The binder covers a broad face of a bacterial glyoxalase, made mostly of beta strands and the loops around them. Aromatic and aliphatic side chains mix here with a few small polar ones, and several of the loops carry acidic residues.

Target sequence: MDLGAFSISLPVTDLARSREFYATLGFTPTGGSEDDGYLILANGTTIIGLFAFDGMDFDAPMLTFNPGLTQDMGTTAEFTDVRDVAAALDGAGVEPVARPEPGTGPAHLVVLDPDGHRILVDQFVDAPGSGS

The starting design is a helical minibinder of 80 residues: MSKKEEEKEEEKQRKLVKKLLKILEELFKELGIGGDLGRKYLEKLKKNLDSKEGPQVVAGAIDIAVVLKKEKEEKEKKEQ

Structure prediction before any mutation:
């Protein structure tokens, strides 16, 4: 099973404070702004999104995978389509909290691990071999 | 939570999702993730704006869209 690129989204209470903390670990902003309520940080190919939106029910870190993307933001034709990921979850008796739309186009699912951590599988590309 | 407080929270969430979606649309439009790949994804996402998971999905998409935009900008500079 090939889930593609990985990133993590972190809810934070103070963007400037968190930005300064992650700067000590070699992360630098690559997009967003404190005024917009989010900052995307990178260290090499490692991506961390910081989000501080008022009223956002962002109660824990979220893991994100992007089938069809490589970690350096290229594309690949060899990956597991998000509907096949959903089928694997069904076979394991795991019900996602958000299911992918049927078909071969871009789609996503959200699943909780046994400890309640959110995992987003977010496919920006068409399924393998479908072309367009 | 009272019914009035629930309605206020729902409106706040709706405004947040619209703000995040606008950010994502701008990112996709600027640098080529807005081709067929970005357009198809945005169309699917708009259909799911009312879902409980909507804000989280948009936030996760922003993580990657920002990096994709930056990567495309770097490639275009290199080709000139």
């Amino acid at each position: 099973m090939d889930l593609g690129a990985f990133s993590i989204s972190l809810p934070v209470t103070d963007l400037a404070r968190s930005r300064e903390f992650y700067a000590t670990l070699g992360f630098t902003p690559t997009g967003g702004s404190e005024d917009d309520g989010y900052l995307i940080l990178a260290n090499g190919t490692t991506i961390i999104g910081l989000f501080a939106f008022d009223g956002m029910d962002f109660d824990a870190p979220m893991l994100t995978f992007n089938p069809g993307l490589t970690q350096d933001m290229g594309t690949t034709a060899e990956f597991t389509d998000v509907r096949d990921v959903a089928a694997a979850l069904d076979g394991a008796g795991v019900e996602p909290v958000a299911r992918p739309e049927p078909g071969t186009g871009p789609a996503h699912l959200v699943v909780l691990d046994p400890d309640g951590h959110r995992i987003l599988v977010d496919q920006f590309v068409d399924a393998p071999g479908s072309g367009s | 939570m009272s019914k009035k407080e629930e309605e206020k929270e729902e409106e706040k969430q709706r405004k947040l999702v619209k703000k995040l979606l606008k950010i994502l649309e701008e990112l996709f439009k600027e640098l080529g993730i807005g081709g067929d790949l970005g357009r198809k994804y945005l169309e699917k996402l708009k259909k799911n704006l009312d879902s409980k998971e909507g804000p989280q999905v948009v936030a996760g998409a922003i993580d990657i869209a920002v990096v994709l935009k930056k990567e495309k900008e770097e490639k275009e500079k290199k080709e000139q």

Every structure below, and every gain, loss or tie in binding, is a computational estimate rather than a measurement. Each mutant is made from the running best, initially the starting design.

## Mutant 1: Asn48 to Glu

Asn48, in a binder loop, only grazes the target's His108. Under the change to Glu, predicted affinity holds steady, so the starting design stays. The new carboxylate lies near the target's Glu101, and binder Lys40 loses its salt bridge to target Asp126, apparently at little cost.

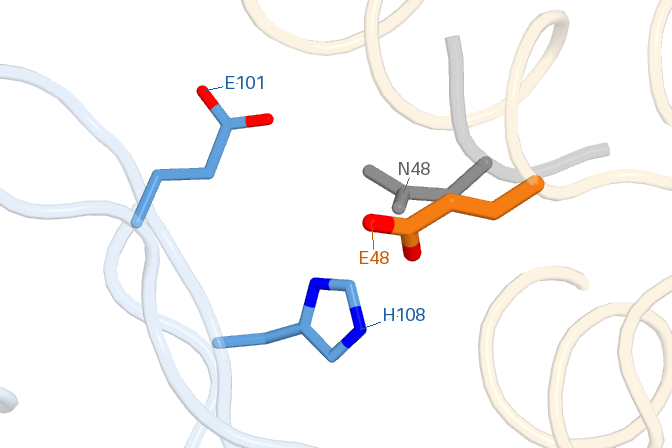
Asn48 to Glu, with the old side chain in gray, the new one in orange, and target residues Glu101 and His108 in blue. The close-ups each come from a single predicted structure, whose polar contacts are dashed; the text goes by what most predictions agree on, which may be fewer bonds.

## Mutant 2: Ile23 to Asp, Glu71 to Ile

Ile23 in binder helix 1 rests on target Tyr38, and Glu71 in helix 3 on target Met73. The predicted consequence of changing both is preserved binding, and neither change is kept. Asp23 hydrogen-bonds to Tyr38 but approaches the like charge of target Asp36, while Ile71 still meets Met73. The effects may be small or may cancel.

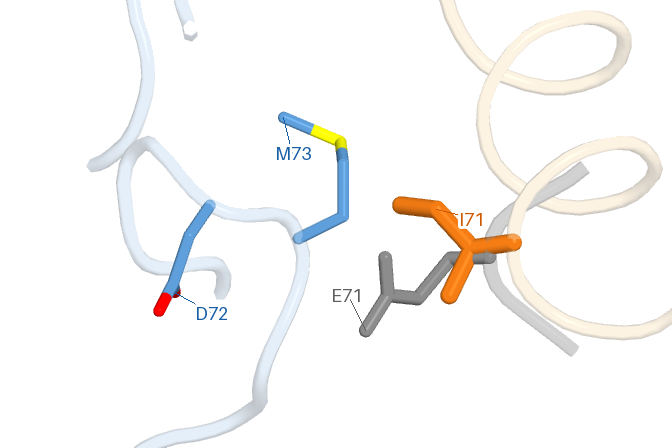
Glu71 to Ile, beside target Asp72 and Met73.

## Mutant 3: Asp63 to Thr

Asp63 in binder helix 3 hydrogen-bonds to the target's Ser9 and touches its Phe51. With Thr here, the prediction is a better binder, which becomes the running best. Thr63 trades both contacts for packing against target Ile40. Burying a carboxylate among hydrophobic residues is costly, so removing it probably outweighs the lost hydrogen bond.

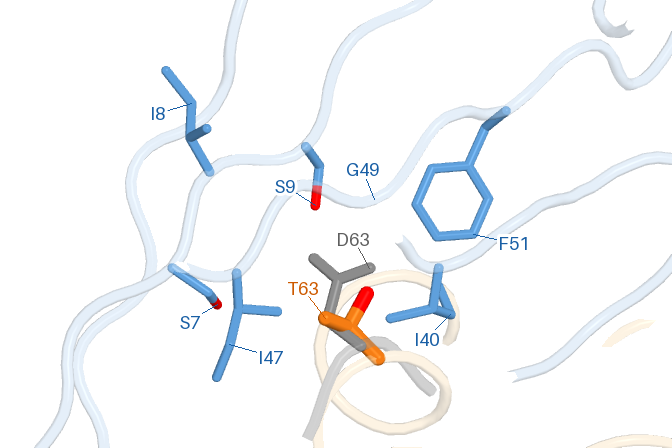
Asp63 to Thr, among target residues including Ser9, Ile40 and Phe51.

## Mutant 4: Leu16 to Lys

Leu16 in binder helix 1 lies against target Phe53 and Met56. The binder bearing Lys is predicted to engage about as tightly as the running best, and is set aside. Lys16 merely brushes target Ala52, but binder Gln13 gains a hydrogen bond to the backbone of target Asp54, which may offset the lost packing.

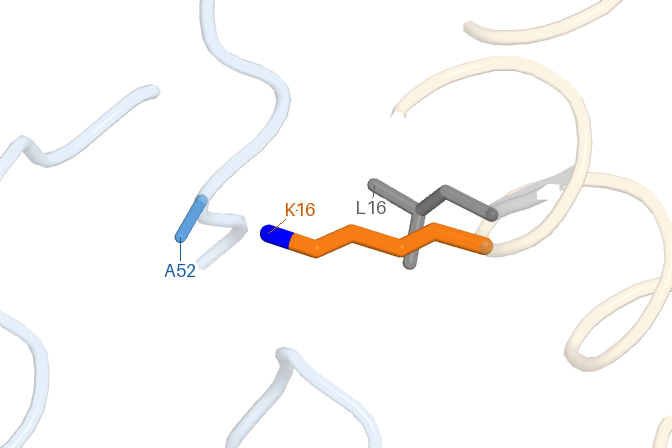
Leu16 to Lys near target Ala52, with the old binder overlaid on the new pose.

## Mutant 5: Ala59 to Ile

Ala59 in binder helix 3 sits on target Phe51. After the change to Ile, computed affinity holds, and Ala stays. Ile59 keeps that contact and also reaches target Phe53, Met56 and Phe58, while binder Gln56 loses Phe58. This hydrophobic patch seems to accept extra bulk without rewarding it.

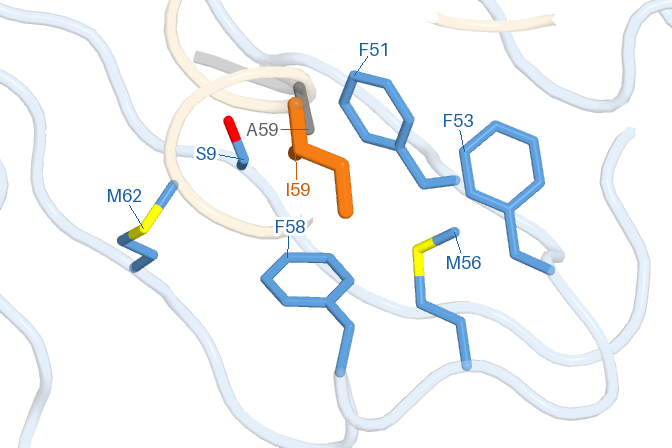
Ala59 to Ile, with target residues including Phe51, Phe53, Met56 and Phe58.

## Mutant 6: Thr63 to Lys

The binder's Thr63 leans on target Ile40. Modelled engagement of the target intensifies with Lys, and this mutant becomes the running best. Lys63 hydrogen-bonds to the target's Ser7, Ser9 and Thr64 and lies along its Ile40 and Ile47. Lysine probably suits this mixed site because its hydrocarbon stem covers the isoleucines while its amine reaches the polar groups.

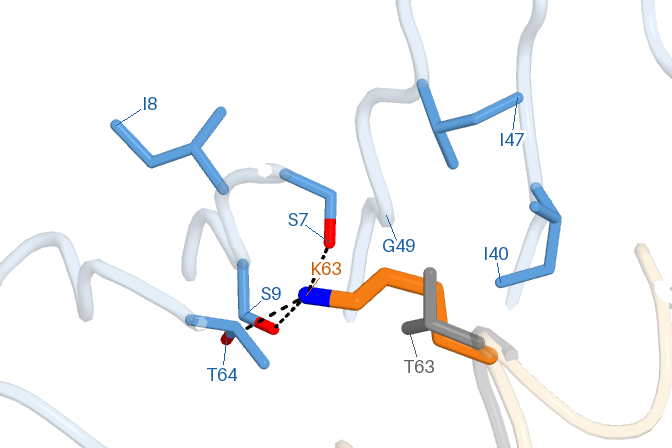
Thr63 to Lys, with target residues including Ser7, Ser9, Ile40, Ile47 and Thr64.

## Mutant 7: Pro55 to Ala

Pro55, early in binder helix 3, contacts target Met56. Under the change to Ala, expected affinity stays level, and Pro is retained. Ala55 touches the same methionine, suggesting that this contact does not need the proline ring.

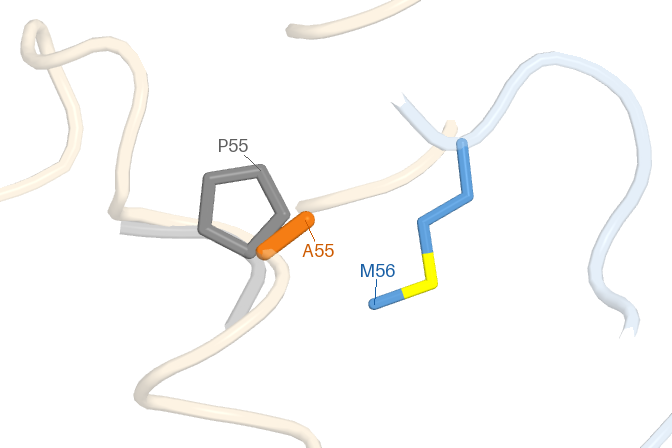
Pro55 to Ala, next to target Met56.

## Mutant 8: Glu9 to Thr, Lys40 to Leu

Glu9 in binder helix 1 has no lasting target contact, while Lys40 in helix 2 touches the target's Pro106 and pairs with its Asp126. The predicted consequence of the two changes is weakened binding, so both are dropped. Thr9 meets target Gly55, but Leu40 makes no consistent contact. Losing the lysine's contacts is a plausible cause, though the changes are not separated and mutant 1 tolerates losing the salt bridge.

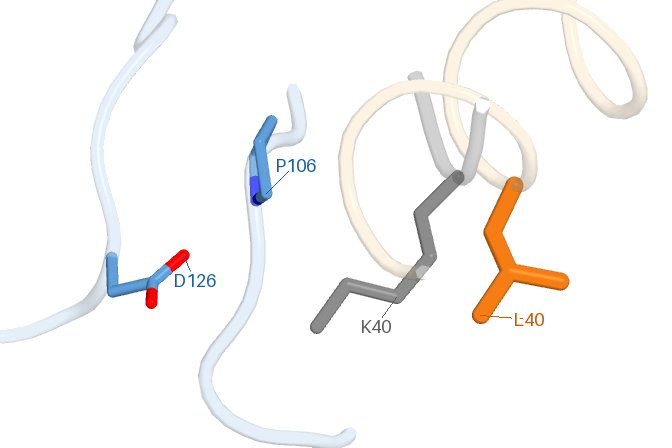
Lys40 to Leu, with target Pro106 and Asp126.

## Mutant 9: Ala59 to Asn

The binder's Ala59 presents its methyl group to target Phe51. Asn in its place gives a worse predicted binder, and Ala stays. Asn59 touches target Phe51 and Met56. Since the larger Ile is tolerated, the likely problem is polarity: an amide gives up water here without finding a hydrogen-bond partner on the target.

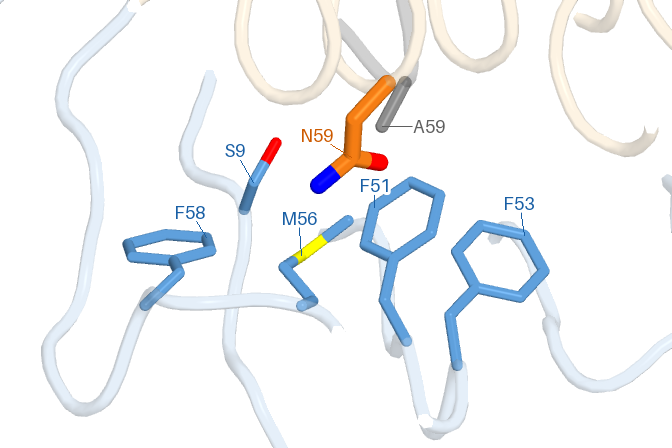
Ala59 to Asn, with target Ser9, Phe51, Phe53, Met56 and Phe58.

## Mutant 10: Glu9 to Ile

The binder's Glu9 has no regular partner on the target. The design bearing Ile is expected to bind about as tightly as the running best, and is not kept. Ile9 finds no partner either, so this position probably contributes little to the interface.

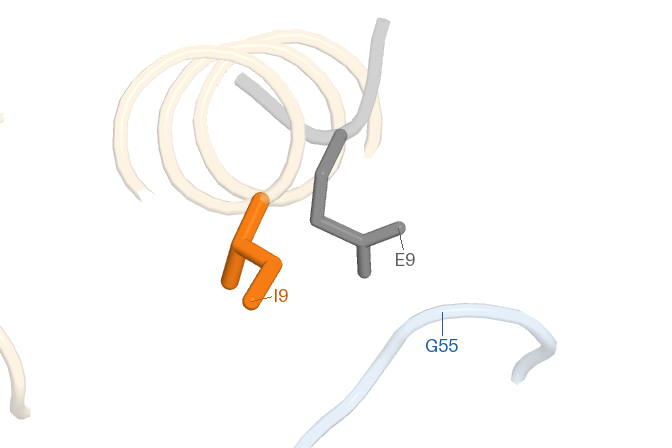
Glu9 to Ile, shown with target Gly55.

## Mutant 11: Lys52 to Tyr

Lys52, in a binder loop, sits near the like charge of target Arg118. With Tyr, predicted affinity holds and the running best stands. Tyr52 lies against target Asp57 and hydrogen-bonds to both its backbone and side chain, while binder Lys40 loses its salt bridge. The contacts do not clearly explain why these new bonds bring no gain.

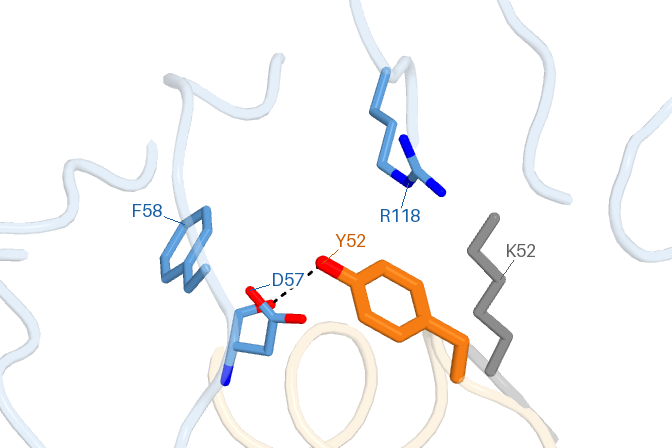
Lys52 to Tyr, with target Asp57, Phe58 and Arg118.

## Mutant 12: Val57 to Leu, Ile64 to Gly

In binder helix 3, Val57 contacts target His108 and Leu120, and Ile64 contacts target Asn66, Met73 and Phe124. Modelled engagement by this variant wanes sharply, and it is discarded. Leu57 keeps only His108, and Gly64 scarcely reaches Phe124. Glycine removes a hydrophobic side chain and tends to destabilize helices, making it the likelier culprit, though Leu57 may share the blame.

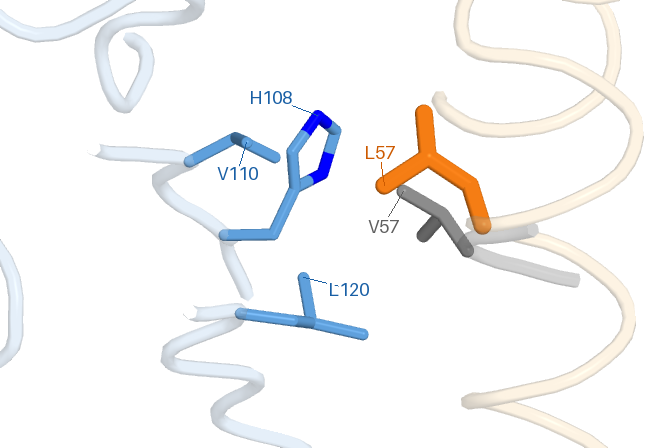
Val57 to Leu, with target His108, Val110 and Leu120.

## Mutant 13: Val67 to Trp, Leu68 to Met

Further along binder helix 3, Val67 touches target Ile47 and Met73, and Leu68 touches that same methionine. Under these changes, predicted affinity goes up, and both carry forward. Trp67 keeps the valine's partners and adds target Ala5, Phe6, Ser7 and Gln71, with a hydrogen bond to the Gln71 backbone. Met68 spans target Met73 and Phe124. The indole probably fills space that valine leaves open, but the credit belongs to the pair.

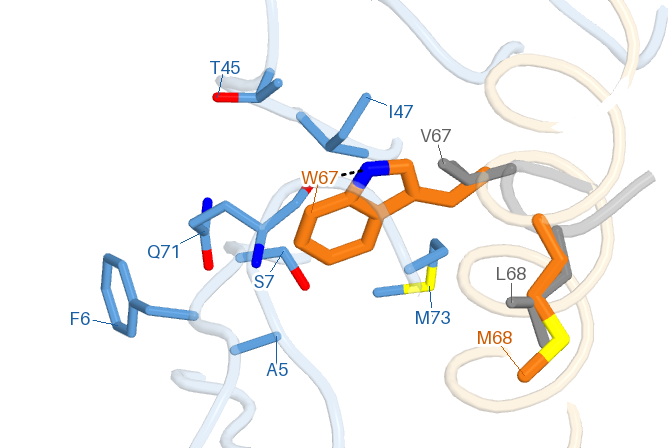
Val67 to Trp and Leu68 to Met, with target residues including Ala5, Phe6, Ile47, Gln71 and Met73.

## Mutant 14: Val57 to Pro, Lys70 to Asn

Binder Val57 rests on target His108. Lys70, also in helix 3, contacts the target's Thr30 and Ala42 and hydrogen-bonds to its Gly44 backbone. The computed consequence is weakened binding, and neither change is kept. Pro57 only skims the target, and Asn70 keeps just Thr30, now with a hydrogen bond. Lost packing at either site could be responsible, as could proline straining the helix.

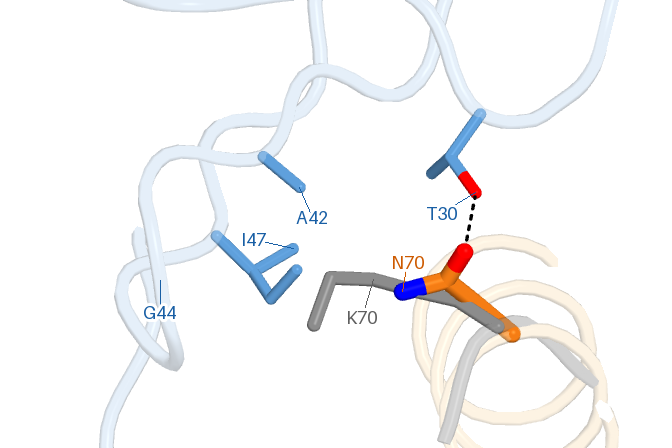
Lys70 to Asn, with target Thr30, Ala42, Gly44 and Ile47.

## Mutant 15: Leu37 to Met, Lys44 to Ala

In binder helix 2, Leu37 contacts target Phe124 and Val125. Lys44 touches the target's Pro106 and Ala107, hydrogen-bonds to its His108 and forms a salt bridge with its Asp122. Together the changes give a better predicted binder, the new running best. Met37 keeps only Phe124 and Ala44 only Pro106, but binder Asn48 now hydrogen-bonds to the backbone of target Arg99 and, through its own backbone, to His108. Removing the long lysine may let that binder loop settle closer, although neither change is tested alone.

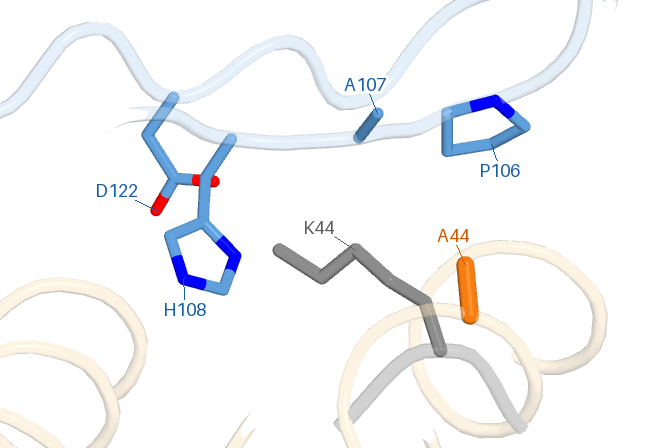
Lys44 to Ala, with target Pro106, Ala107, His108 and Asp122.

## Mutant 16: Ala44 to Leu, Pro55 to Tyr

The binder's Ala44 and Pro55 sit on target Pro106 and Met56, respectively. The design bearing both changes is predicted to engage far less tightly than the running best, and is dropped. Leu44 shifts to target Glu101 and Ala107, while Tyr55 keeps Met56 and hydrogen-bonds to the backbone of target Asp57. Binder Asn48 loses both hydrogen bonds, and binder Ile23 leaves target Phe53. Added bulk at either site may prop the surfaces apart.

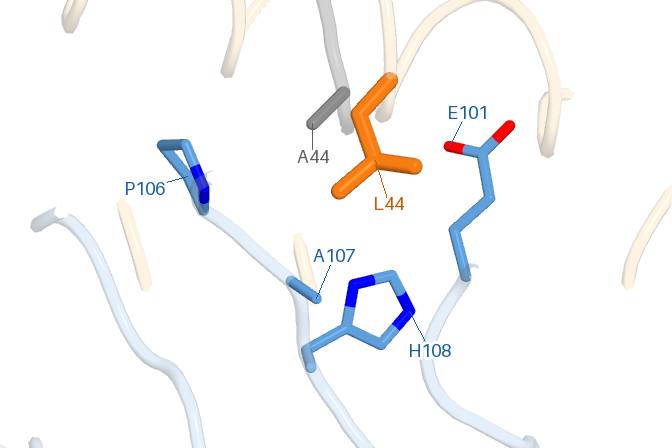
Ala44 to Leu, with target Glu101, Pro106, Ala107 and His108.

## Mutant 17: Leu16 to Ile

The binder's Leu16 contacts target Phe53 and Met56. After the change to Ile, expected affinity holds, and Leu stays. Ile16 keeps Met56 and swaps Phe53 for target Gly55. Given the similar result with Lys, this position looks permissive.

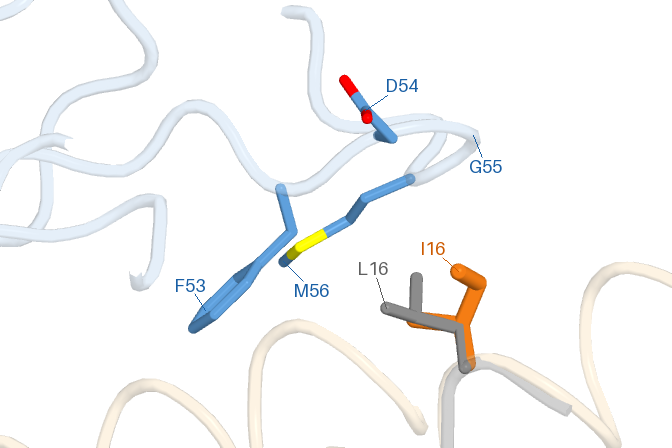
Leu16 to Ile, with target Phe53, Asp54, Gly55 and Met56.

## What the predictions favor

The overall best is mutant 15, which has a confidently modelled interface and is predicted to bind far better than the starting design. It differs from the start by Met37, Ala44, Lys63, Trp67 and Met68.

Final sequence: MSKKEEEKEEEKQRKLVKKLLKILEELFKELGIGGDMGRKYLEALKKNLDSKEGPQVVAGAIKIAVWMKKEKEEKEKKEQ

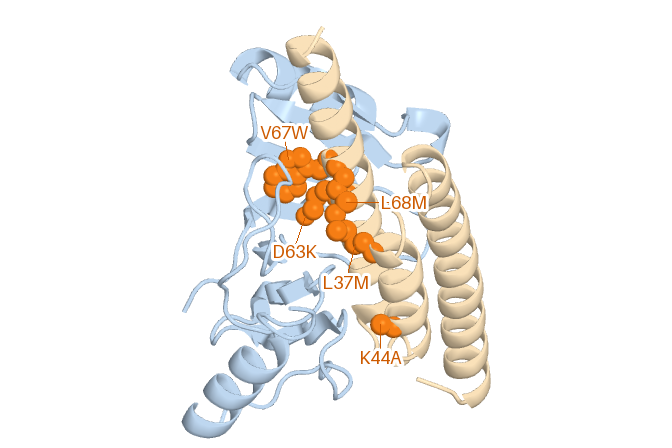
The whole final complex, with the target in pale blue, the binder in pale orange, and side chains that differ from the start as orange spheres.

Binder helix 3 carries most of the interface. The clearest preference is at position 63, where the predictions favor Lys over Thr and Thr over Asp, pointing to a long hydrogen-bond donor that can reach target Ser7, Ser9 and Thr64. They also favor a large aromatic at 67 paired with Met at 68. Binder position 59 does best nonpolar, and Val57, Ile64 and Lys70 are worth keeping, though the evidence for those three comes from paired changes.

On binder helix 2, the predictions favor Met37 together with a small residue at 44, which appears to let the binder's Asn48 reach the target. Binder Phe28 and Tyr41 both cover target Phe124, but their importance is untested. Binder positions 9, 16 and 52 offer no gain with the residues tried.

The things to avoid in the binder are an acid at 63, a polar amide at 59, glycine at 64 or proline at 57, added bulk at 44 and 55 together, and probably Leu in place of Lys40.